# Side-chain variants of an antibody Fv against PatD

The binder covers a helical surface of the cyanobacterial heterocyst frequency control protein PatD, where glutamines and charged side chains lie among alanines, serines and a few larger hydrophobic residues. All structures and binding outcomes described here are computed predictions, and none has been measured in an assay.

Target sequence: MNFSAYQQLKIDLQTLATDLTPLQQESGALVRQGQGFLSFWETQLAPLTGEQLPEKIYSAWRSLHTELYRGLRLLNTDLIFLQGSRSPNTQSQKQQQIQARLAQLDQYCTEIIKLGDRLTPEA

Starting Fv: VH: EVQLVQSGAEVKKPGSSVKVSCKASGGSFSDGAISWVRQAPGQGLEWMGGIIPVLDKINYAQKFQGRVTITADESTSTAYMELSSLRSEDTAVYYCARNKDYYNFGADSWGQGTLVTVSS VL: NFMLTQPHSVSESPGKTVTISCTRSSGSIAVYYVYWYQQRPGSAPTTVIYRNDERPSGVPDRFSGSIDSSSNSASLTISGLKTEDEADYYCQSYEFVKWISVFGGGTKLTVL

Structure prediction before any mutation:
Amino acid sequence: MNFSAYQQLKIDLQTLATDLTPLQQESGALVRQGQGFLSFWETQLAPLTGEQLPEKIYSAWRSLHTELYRGLRLLNTDLIFLQGSRSPNTQSQKQQQIQARLAQLDQYCTEIIKLGDRLTPEA
Amino acid sequence: EVQLVQSGAEVKKPGSSVKVSCKASGGSFSDGAISWVRQAPGQGLEWMGGIIPVLDKINYAQKFQGRVTITADESTSTAYMELSSLRSEDTAVYYCARNKDYYNFGADSWGQGTLVTVSS
Amino acid sequence: NFMLTQPHSVSESPGKTVTISCTRSSGSIAVYYVYWYQQRPGSAPTTVIYRNDERPSGVPDRFSGSIDSSSNSASLTISGLKTEDEADYYCQSYEFVKWISVFGGGTKLTVL
């Protein structure tokens, strides 16, 4: 099973975490970011079934993979909300929530990648 | 579905150590995260630390860092918590708890508890 | 680290509804799951809500959980109170990057 897609997602999540404030100033930019993450999931991650994983690791992978998808959907909703928000207090609260979710999703990718590293012994 | 059975009550002297076991049955031990939680008499629940064997993840609450050691033996489906340098304020019921999810130390199942009494 | 603050006690009559709050001091309540536990005197805790609002098998549907992002809090709501609901209730949440977990201080529910 190819784990490189999780590495790319991790990079993209980190990029959004850095660029959140500048992108908020661009019309529709946050909404497009959310759509981009969902499109990446559909094309690169949704096809991964884990059927080739050892049973010992499969449950952990499935738990993290499924939660990663849920997190990306929630991120998309949060980005749409922030893009349309007009109150400074509400914007600040949502920005903090988005940053926390980006860190959470980054960590899910990290743990999944580590599971993959255990399947490929150093030769 | 998973049943957690803990070792029996212990009476310990100050300065000694205690090791409490938690055996999982009705499921695989590697099917989640195991936490250790204590409750002193009349007090609330306090998270001590946890282990997720399949992720090689072990972490401790800062208060217990250096005194607690959490281990797991996957072949026997048993987790252990060892608390060293016991003091009278360590008198408490010690619970193990399990989460079938692999991304936090919440609990969907609880052990029956192990009373540890520390007295001179 | 963060704290979870619960009221020390709440009371209500049989048949009524009670809500127990759980307010998170830092980090977002909406990002990290909240768990709710019931502990009757002399017994181990049991889980009544996991992952914010899901009930384990055997927990009555009169128990419900919710999240309020604006107040950064979670709530356990028990409707149709029964005398057997008299117990201590704890919330729990976590911080994922540090792999830590925290319990609220607990709430004693009295059913009068």

Binder residues carry the prefix HC (heavy chain) or LC (light chain), and unprefixed residues belong to PatD. Numbering is sequential along each chain and follows no antibody scheme. Each step applies one or two swaps to the running best and is compared with it.

## The first light-chain loop and the heavy-chain loops

Step 1 combines LC V31W and LC Y33N in CDR-L1. LC Val31 rests against Gln97, Ala100, Arg101 and Gln104, with a backbone hydrogen bond to the last, while LC Tyr33 lies against Glu67 and Arg70 and hydrogen bonds to both. Predicted affinity is sharply down, and the starting design stays. The variant cannot be placed reliably on PatD. Crowding by tryptophan or loss of the tyrosine's bonds could be responsible.

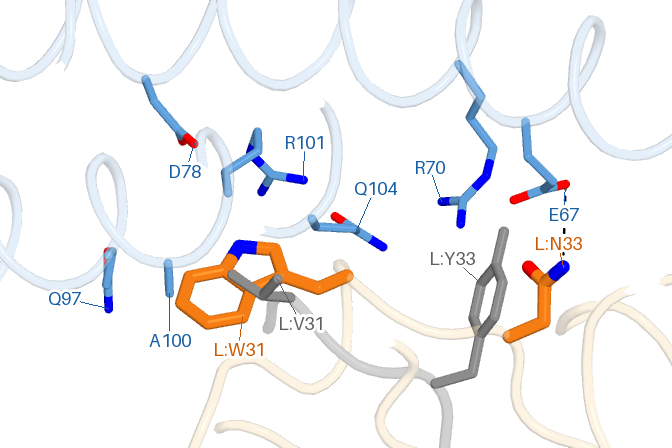
LC V31W and LC Y33N near Glu67, Arg70, Arg101 and Gln104, with old side chains in gray, new ones in orange and target residues in blue. Throughout, dashed lines are the polar contacts of just the one model drawn; only those that persist from model to model count as bonds in the text.

Step 2 pairs HC L55K in CDR-H2 with HC Y103S in CDR-H3. HC Leu55 touches Leu115, and HC Tyr103 meets Tyr108 and Glu67, hydrogen bonding to the latter. Predicted binding drops steeply, and neither swap is kept. No dependable arrangement of the complex emerges, plausibly because both swaps remove nonpolar packing surface.

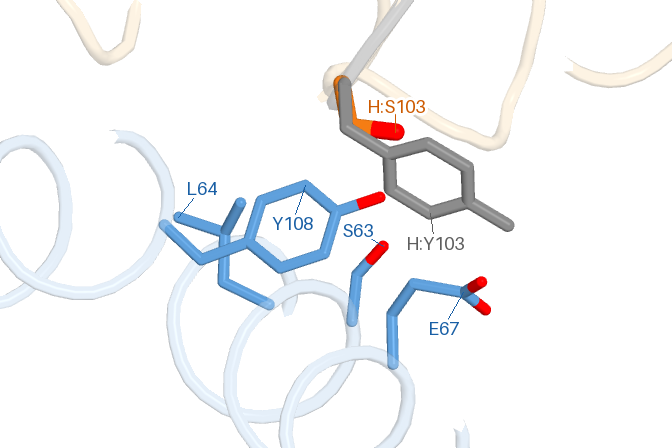
HC Y103S, laid onto the earlier design's pose, with Ser63, Leu64, Glu67 and Tyr108.

Step 3 makes HC P53E and LC V31H. HC Pro53 only grazes Arg118, while LC Val31 sits against Gln97, Ala100, Arg101 and Gln104. Carrying these swaps, the modelled complex appears less stable than the running best, which stands. The histidine hydrogen bonds to Arg101 but gives up the packing against Ala100 and Gln104. Hydrogen bonds from HC Tyr103 to Glu67 and from the LC Ala30 backbone to Arg101 also disappear, suggesting that the binder sits differently.

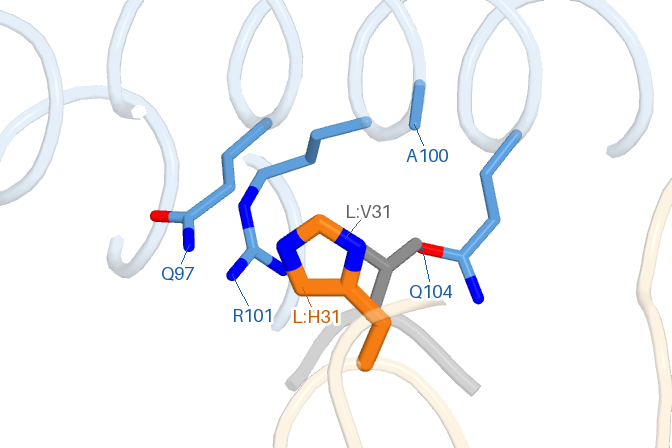
LC V31H with Gln97, Ala100, Arg101 and Gln104.

Step 4 introduces HC D56E and LC S28F. HC Asp56 forms a salt bridge with Arg118, and LC Ser28 touches Gln97. The predicted binding verdict is an improvement, and both swaps enter the running best. The longer glutamate keeps the bridge and also lies against Arg118, while the phenylalanine spans Gln96 and Gln97, although LC Val31 loses touch with Gln97. Either swap may help by burying more surface.

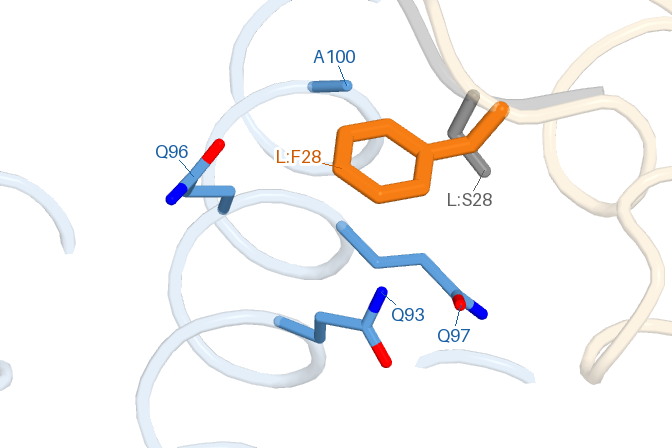
LC S28F with Gln93, Gln96, Gln97 and Ala100.

## Around the light-chain footprint

Step 5 tests LC V31E alone. The valine now contacts Ala100 and has its backbone bond to Gln104. Predicted affinity is essentially flat, so valine stays. The glutamate gains a salt bridge with Arg101 and a hydrogen bond to Gln97, but it also approaches Asp78. Repulsion there, with the cost of stripping water from a charge, may cancel the gains.

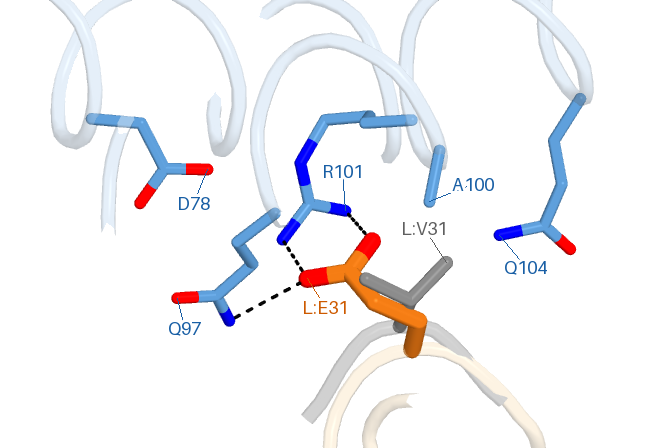
LC V31E with Asp78, Gln97, Arg101 and Gln104.

Step 6 makes LC E54D in CDR-L2, where the glutamate has no persistent contact with PatD. Computed binding stays about level, and the swap is not adopted. The aspartate finds no steady partner either, which probably explains the indifference.

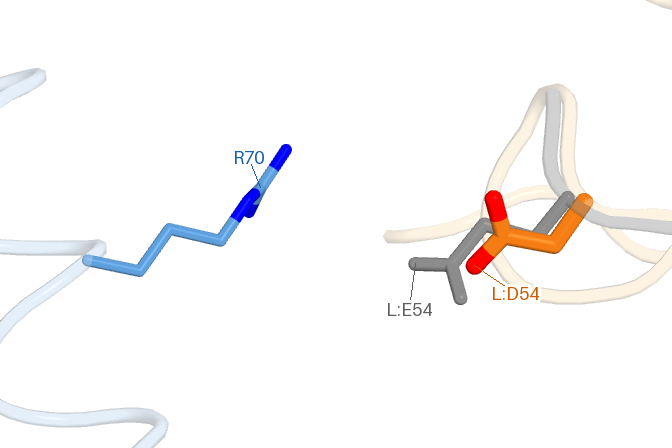
LC E54D with Arg70.

Step 7 combines HC K57R and LC F28N. HC Lys57 brushes Glu111, and LC Phe28 covers Gln96 and Gln97. With this pair, the complex is predicted to be less stable, leaving the running best unchanged. The arginine bridges to Glu111 but lies near the like-charged Lys114, and the asparagine retains only Gln97. Reduced coverage of the glutamines, charge repulsion or both may outweigh the new bridge.

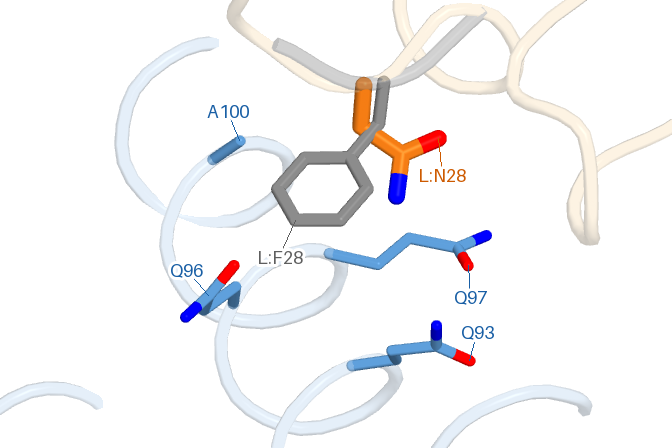
LC F28N with Gln93, Gln96, Gln97 and Ala100.

Step 8 makes LC Y94H in CDR-L3, replacing a tyrosine in marginal contact with Gln104. Predicted binding is improved, and the swap is carried forward. The histidine has no lasting target contact, while on the other chain HC Lys57 gains a salt bridge with Glu111. An indirect effect on how the Fv sits is possible, but the local contacts do not explain the result.

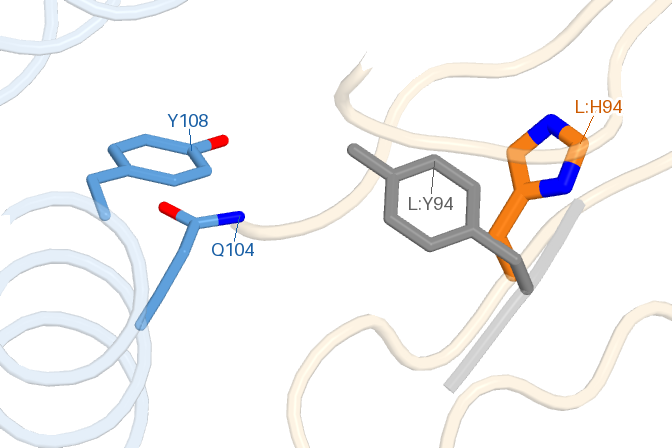
LC Y94H with Gln104 and Tyr108.

## CDR-H3 and the loops around it

Step 9 makes HC Y102Q and HC Y103K. HC Tyr102 lies over Ser59, Ala60 and Ser63, with a backbone hydrogen bond to Ser63, and HC Tyr103 contacts Ser63, Glu67 and Tyr108. Expected affinity is far down, so both tyrosines stay. The prediction yields no trustworthy bound structure. Flexible polar chains probably substitute poorly for two rings lying against helices.

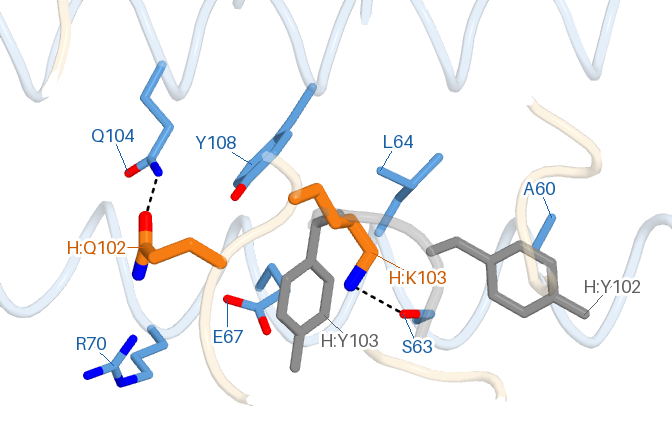
HC Y102Q and HC Y103K with Ala60, Ser63, Glu67 and Tyr108.

Step 10 pairs HC K57L with HC Y102H. The lysine bridges to Glu111 close to Lys114, and the tyrosine covers Ser59, Ala60 and Ser63. Modelled binding drops, and the pair is set aside. Leucine cannot form the salt bridge, and the smaller histidine ring keeps the backbone bond but no longer reaches Ser59. Either loss could account for the decline.

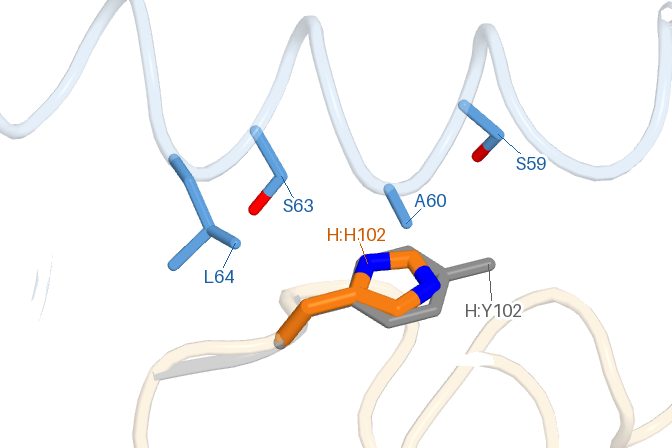
HC Y102H with Ser59, Ala60, Ser63 and Leu64.

Step 11 combines HC Y102R, replacing the same tyrosine over Ser59, Ala60 and Ser63, with LC Y32W, replacing one that skims Ala100 and Gln104. The computed complex appears less stable than the running best, which is retained. The arginine hydrogen bonds to Ser59 but loses both packing and the backbone bond at Ser63. The tryptophan settles against Gln104, and hydrogen bonds to Glu67 and Arg101 appear elsewhere. These additions may fail to repay the loss at Ser63.

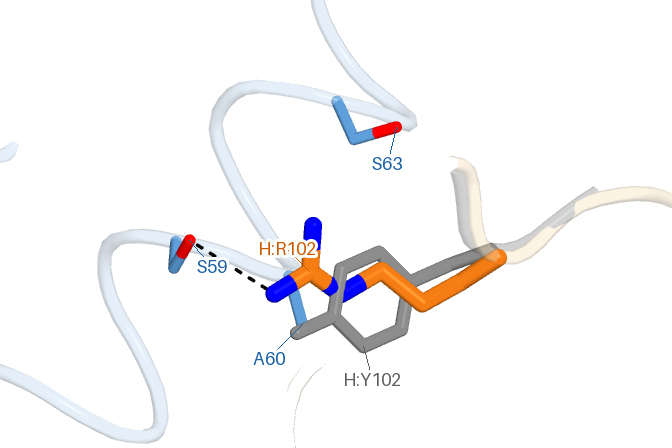
HC Y102R with Ser59, Ala60 and Ser63.

Step 12 introduces HC D101N and LC F96I. HC Asp101 scarcely reaches Ser63, and LC Phe96 rests on Gln107 and Tyr108. The verdict on predicted binding is favorable, and both swaps join the running best. The asparagine hydrogen bonds to Ser63, the isoleucine packs against Gln104, and LC Val31 gains a backbone bond to Arg101. A neutral amide may suit the helix bearing Glu67, or the smaller isoleucine may let the light chain settle closer.

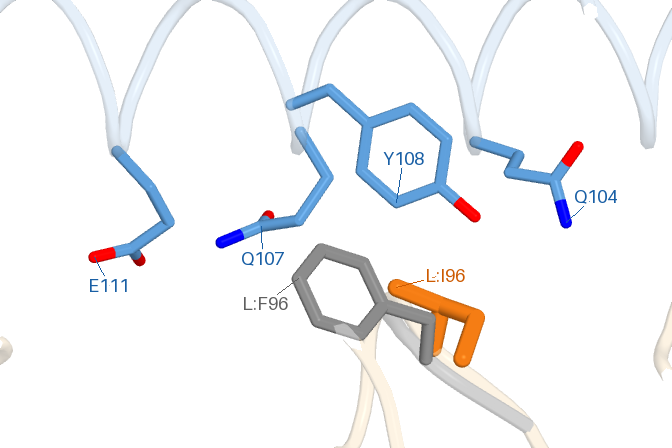
LC F96I with Gln104, Gln107, Tyr108 and Glu111.

Step 13 makes HC Y102F and LC F28I. The tyrosine covers Ser59, Ala60 and Ser63, and LC Phe28 covers Gln96 and Gln97. Predicted affinity is down, and neither swap is kept. HC Phe102 preserves the tyrosine's contacts, and LC Ile28 holds both glutamines and adds Ala100. Other contacts form, including HC Val54 with Ile57, while HC Tyr103 leaves Ser63 and LC Val97 leaves Ala103. These mixed changes offer no clear explanation.

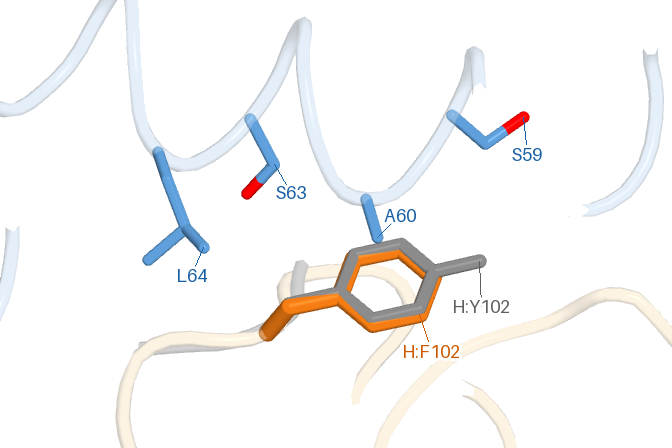
HC Y102F with Ser59, Ala60, Ser63 and Leu64.

Step 14 combines HC V54M and HC L55W. HC Val54 touches Ala60 and has a backbone bond to Arg118, and HC Leu55 meets Leu115. Predicted binding falls a long way, and the running best stands. The methionine reaches Lys56, and the tryptophan spreads across Leu64, Glu111 and Leu115. However, the salt bridges from HC Glu56 to Arg118 and from HC Lys57 to Glu111 both break, suggesting that the added bulk displaces the loop.

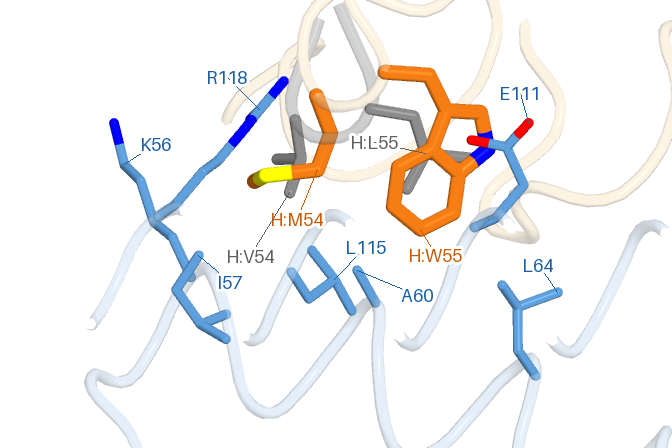
HC V54M and HC L55W with Lys56, Ala60, Leu64, Glu111, Leu115 and Arg118.

Step 15 pairs HC Y103R with LC V31D. The tyrosine contacts Ser63, Glu67 and Tyr108, and the valine touches Ala100, with backbone bonds to Arg101 and Gln104. Carrying both swaps, the modelled complex appears far less stable, and the variant is dropped. Its position on PatD is too uncertain to assign contacts. Although Glu67 and Arg101 offer opposite charges, pairing with them may not make up for lost packing.

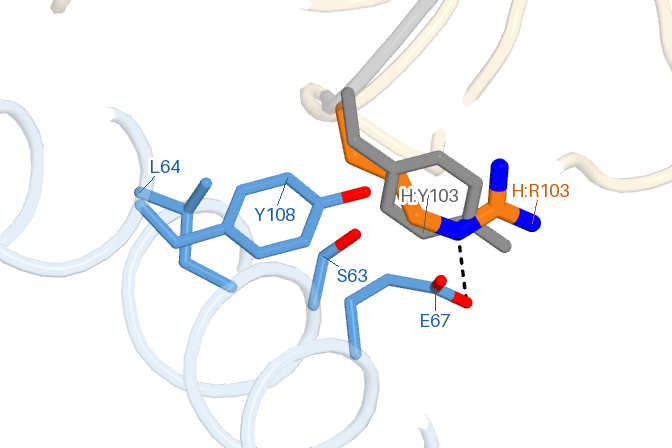
HC Y103R with Ser63, Leu64, Glu67 and Tyr108.

## The whole interface

The overall best is the design from step 12, carrying HC D56E, HC D101N, LC S28F, LC Y94H and LC F96I. Its predicted binding is far better than that of the start, and its interface is modelled with confidence.

Final Fv: VH: EVQLVQSGAEVKKPGSSVKVSCKASGGSFSDGAISWVRQAPGQGLEWMGGIIPVLEKINYAQKFQGRVTITADESTSTAYMELSSLRSEDTAVYYCARNKNYYNFGADSWGQGTLVTVSS VL: NFMLTQPHSVSESPGKTVTISCTRSSGFIAVYYVYWYQQRPGSAPTTVIYRNDERPSGVPDRFSGSIDSSSNSASLTISGLKTEDEADYYCQSHEIVKWISVFGGGTKLTVL

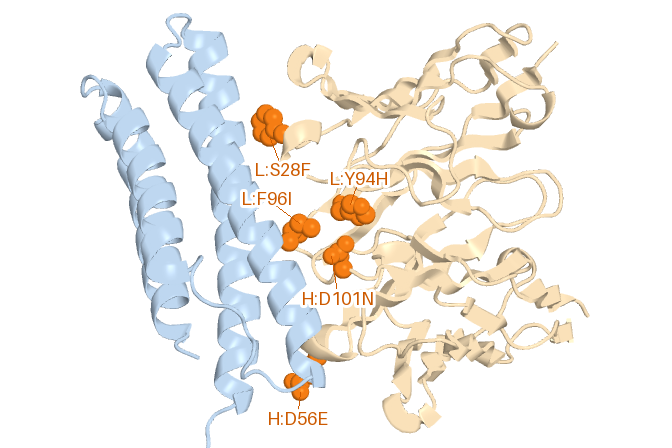
The final complex, with PatD in pale blue, the binder in pale orange and side chains that differ from the start as orange spheres.

The predictions favor tyrosines along the helix bearing Ser63: HC Tyr102 over Ser59, Ala60 and Ser63, HC Tyr103 against Glu67 and Tyr108, and LC Tyr33 bonded to Glu67 and Arg70. Every variant replacing one ranks lower, although each carries two swaps. Beside them, a neutral amide at HC 101 supplies a hydrogen bond to Ser63.

In CDR-H2, they favor modest aliphatic residues at HC 54 and HC 55 against Ala60 and Leu115, then an acid at HC 56 for Arg118 and lysine at HC 57 for Glu111. Framework HC Glu74 adds a salt bridge with Lys56.

On the light chain, the favored design places phenylalanine at LC 28 over Gln96 and Gln97, and valine at LC 31 against Ala100, where glutamate is also tolerated. Nonpolar LC Ile96, LC Val97 and LC Trp99 follow the helix from Ala103 to Glu111. Histidine at LC 94 gives the only gain traced to a single swap, apparently indirectly.

The predictions disfavor exchanging the contact tyrosines for small or charged residues, enlarging HC 54 and HC 55 together, and adding local contacts at the expense of existing salt bridges and hydrogen bonds.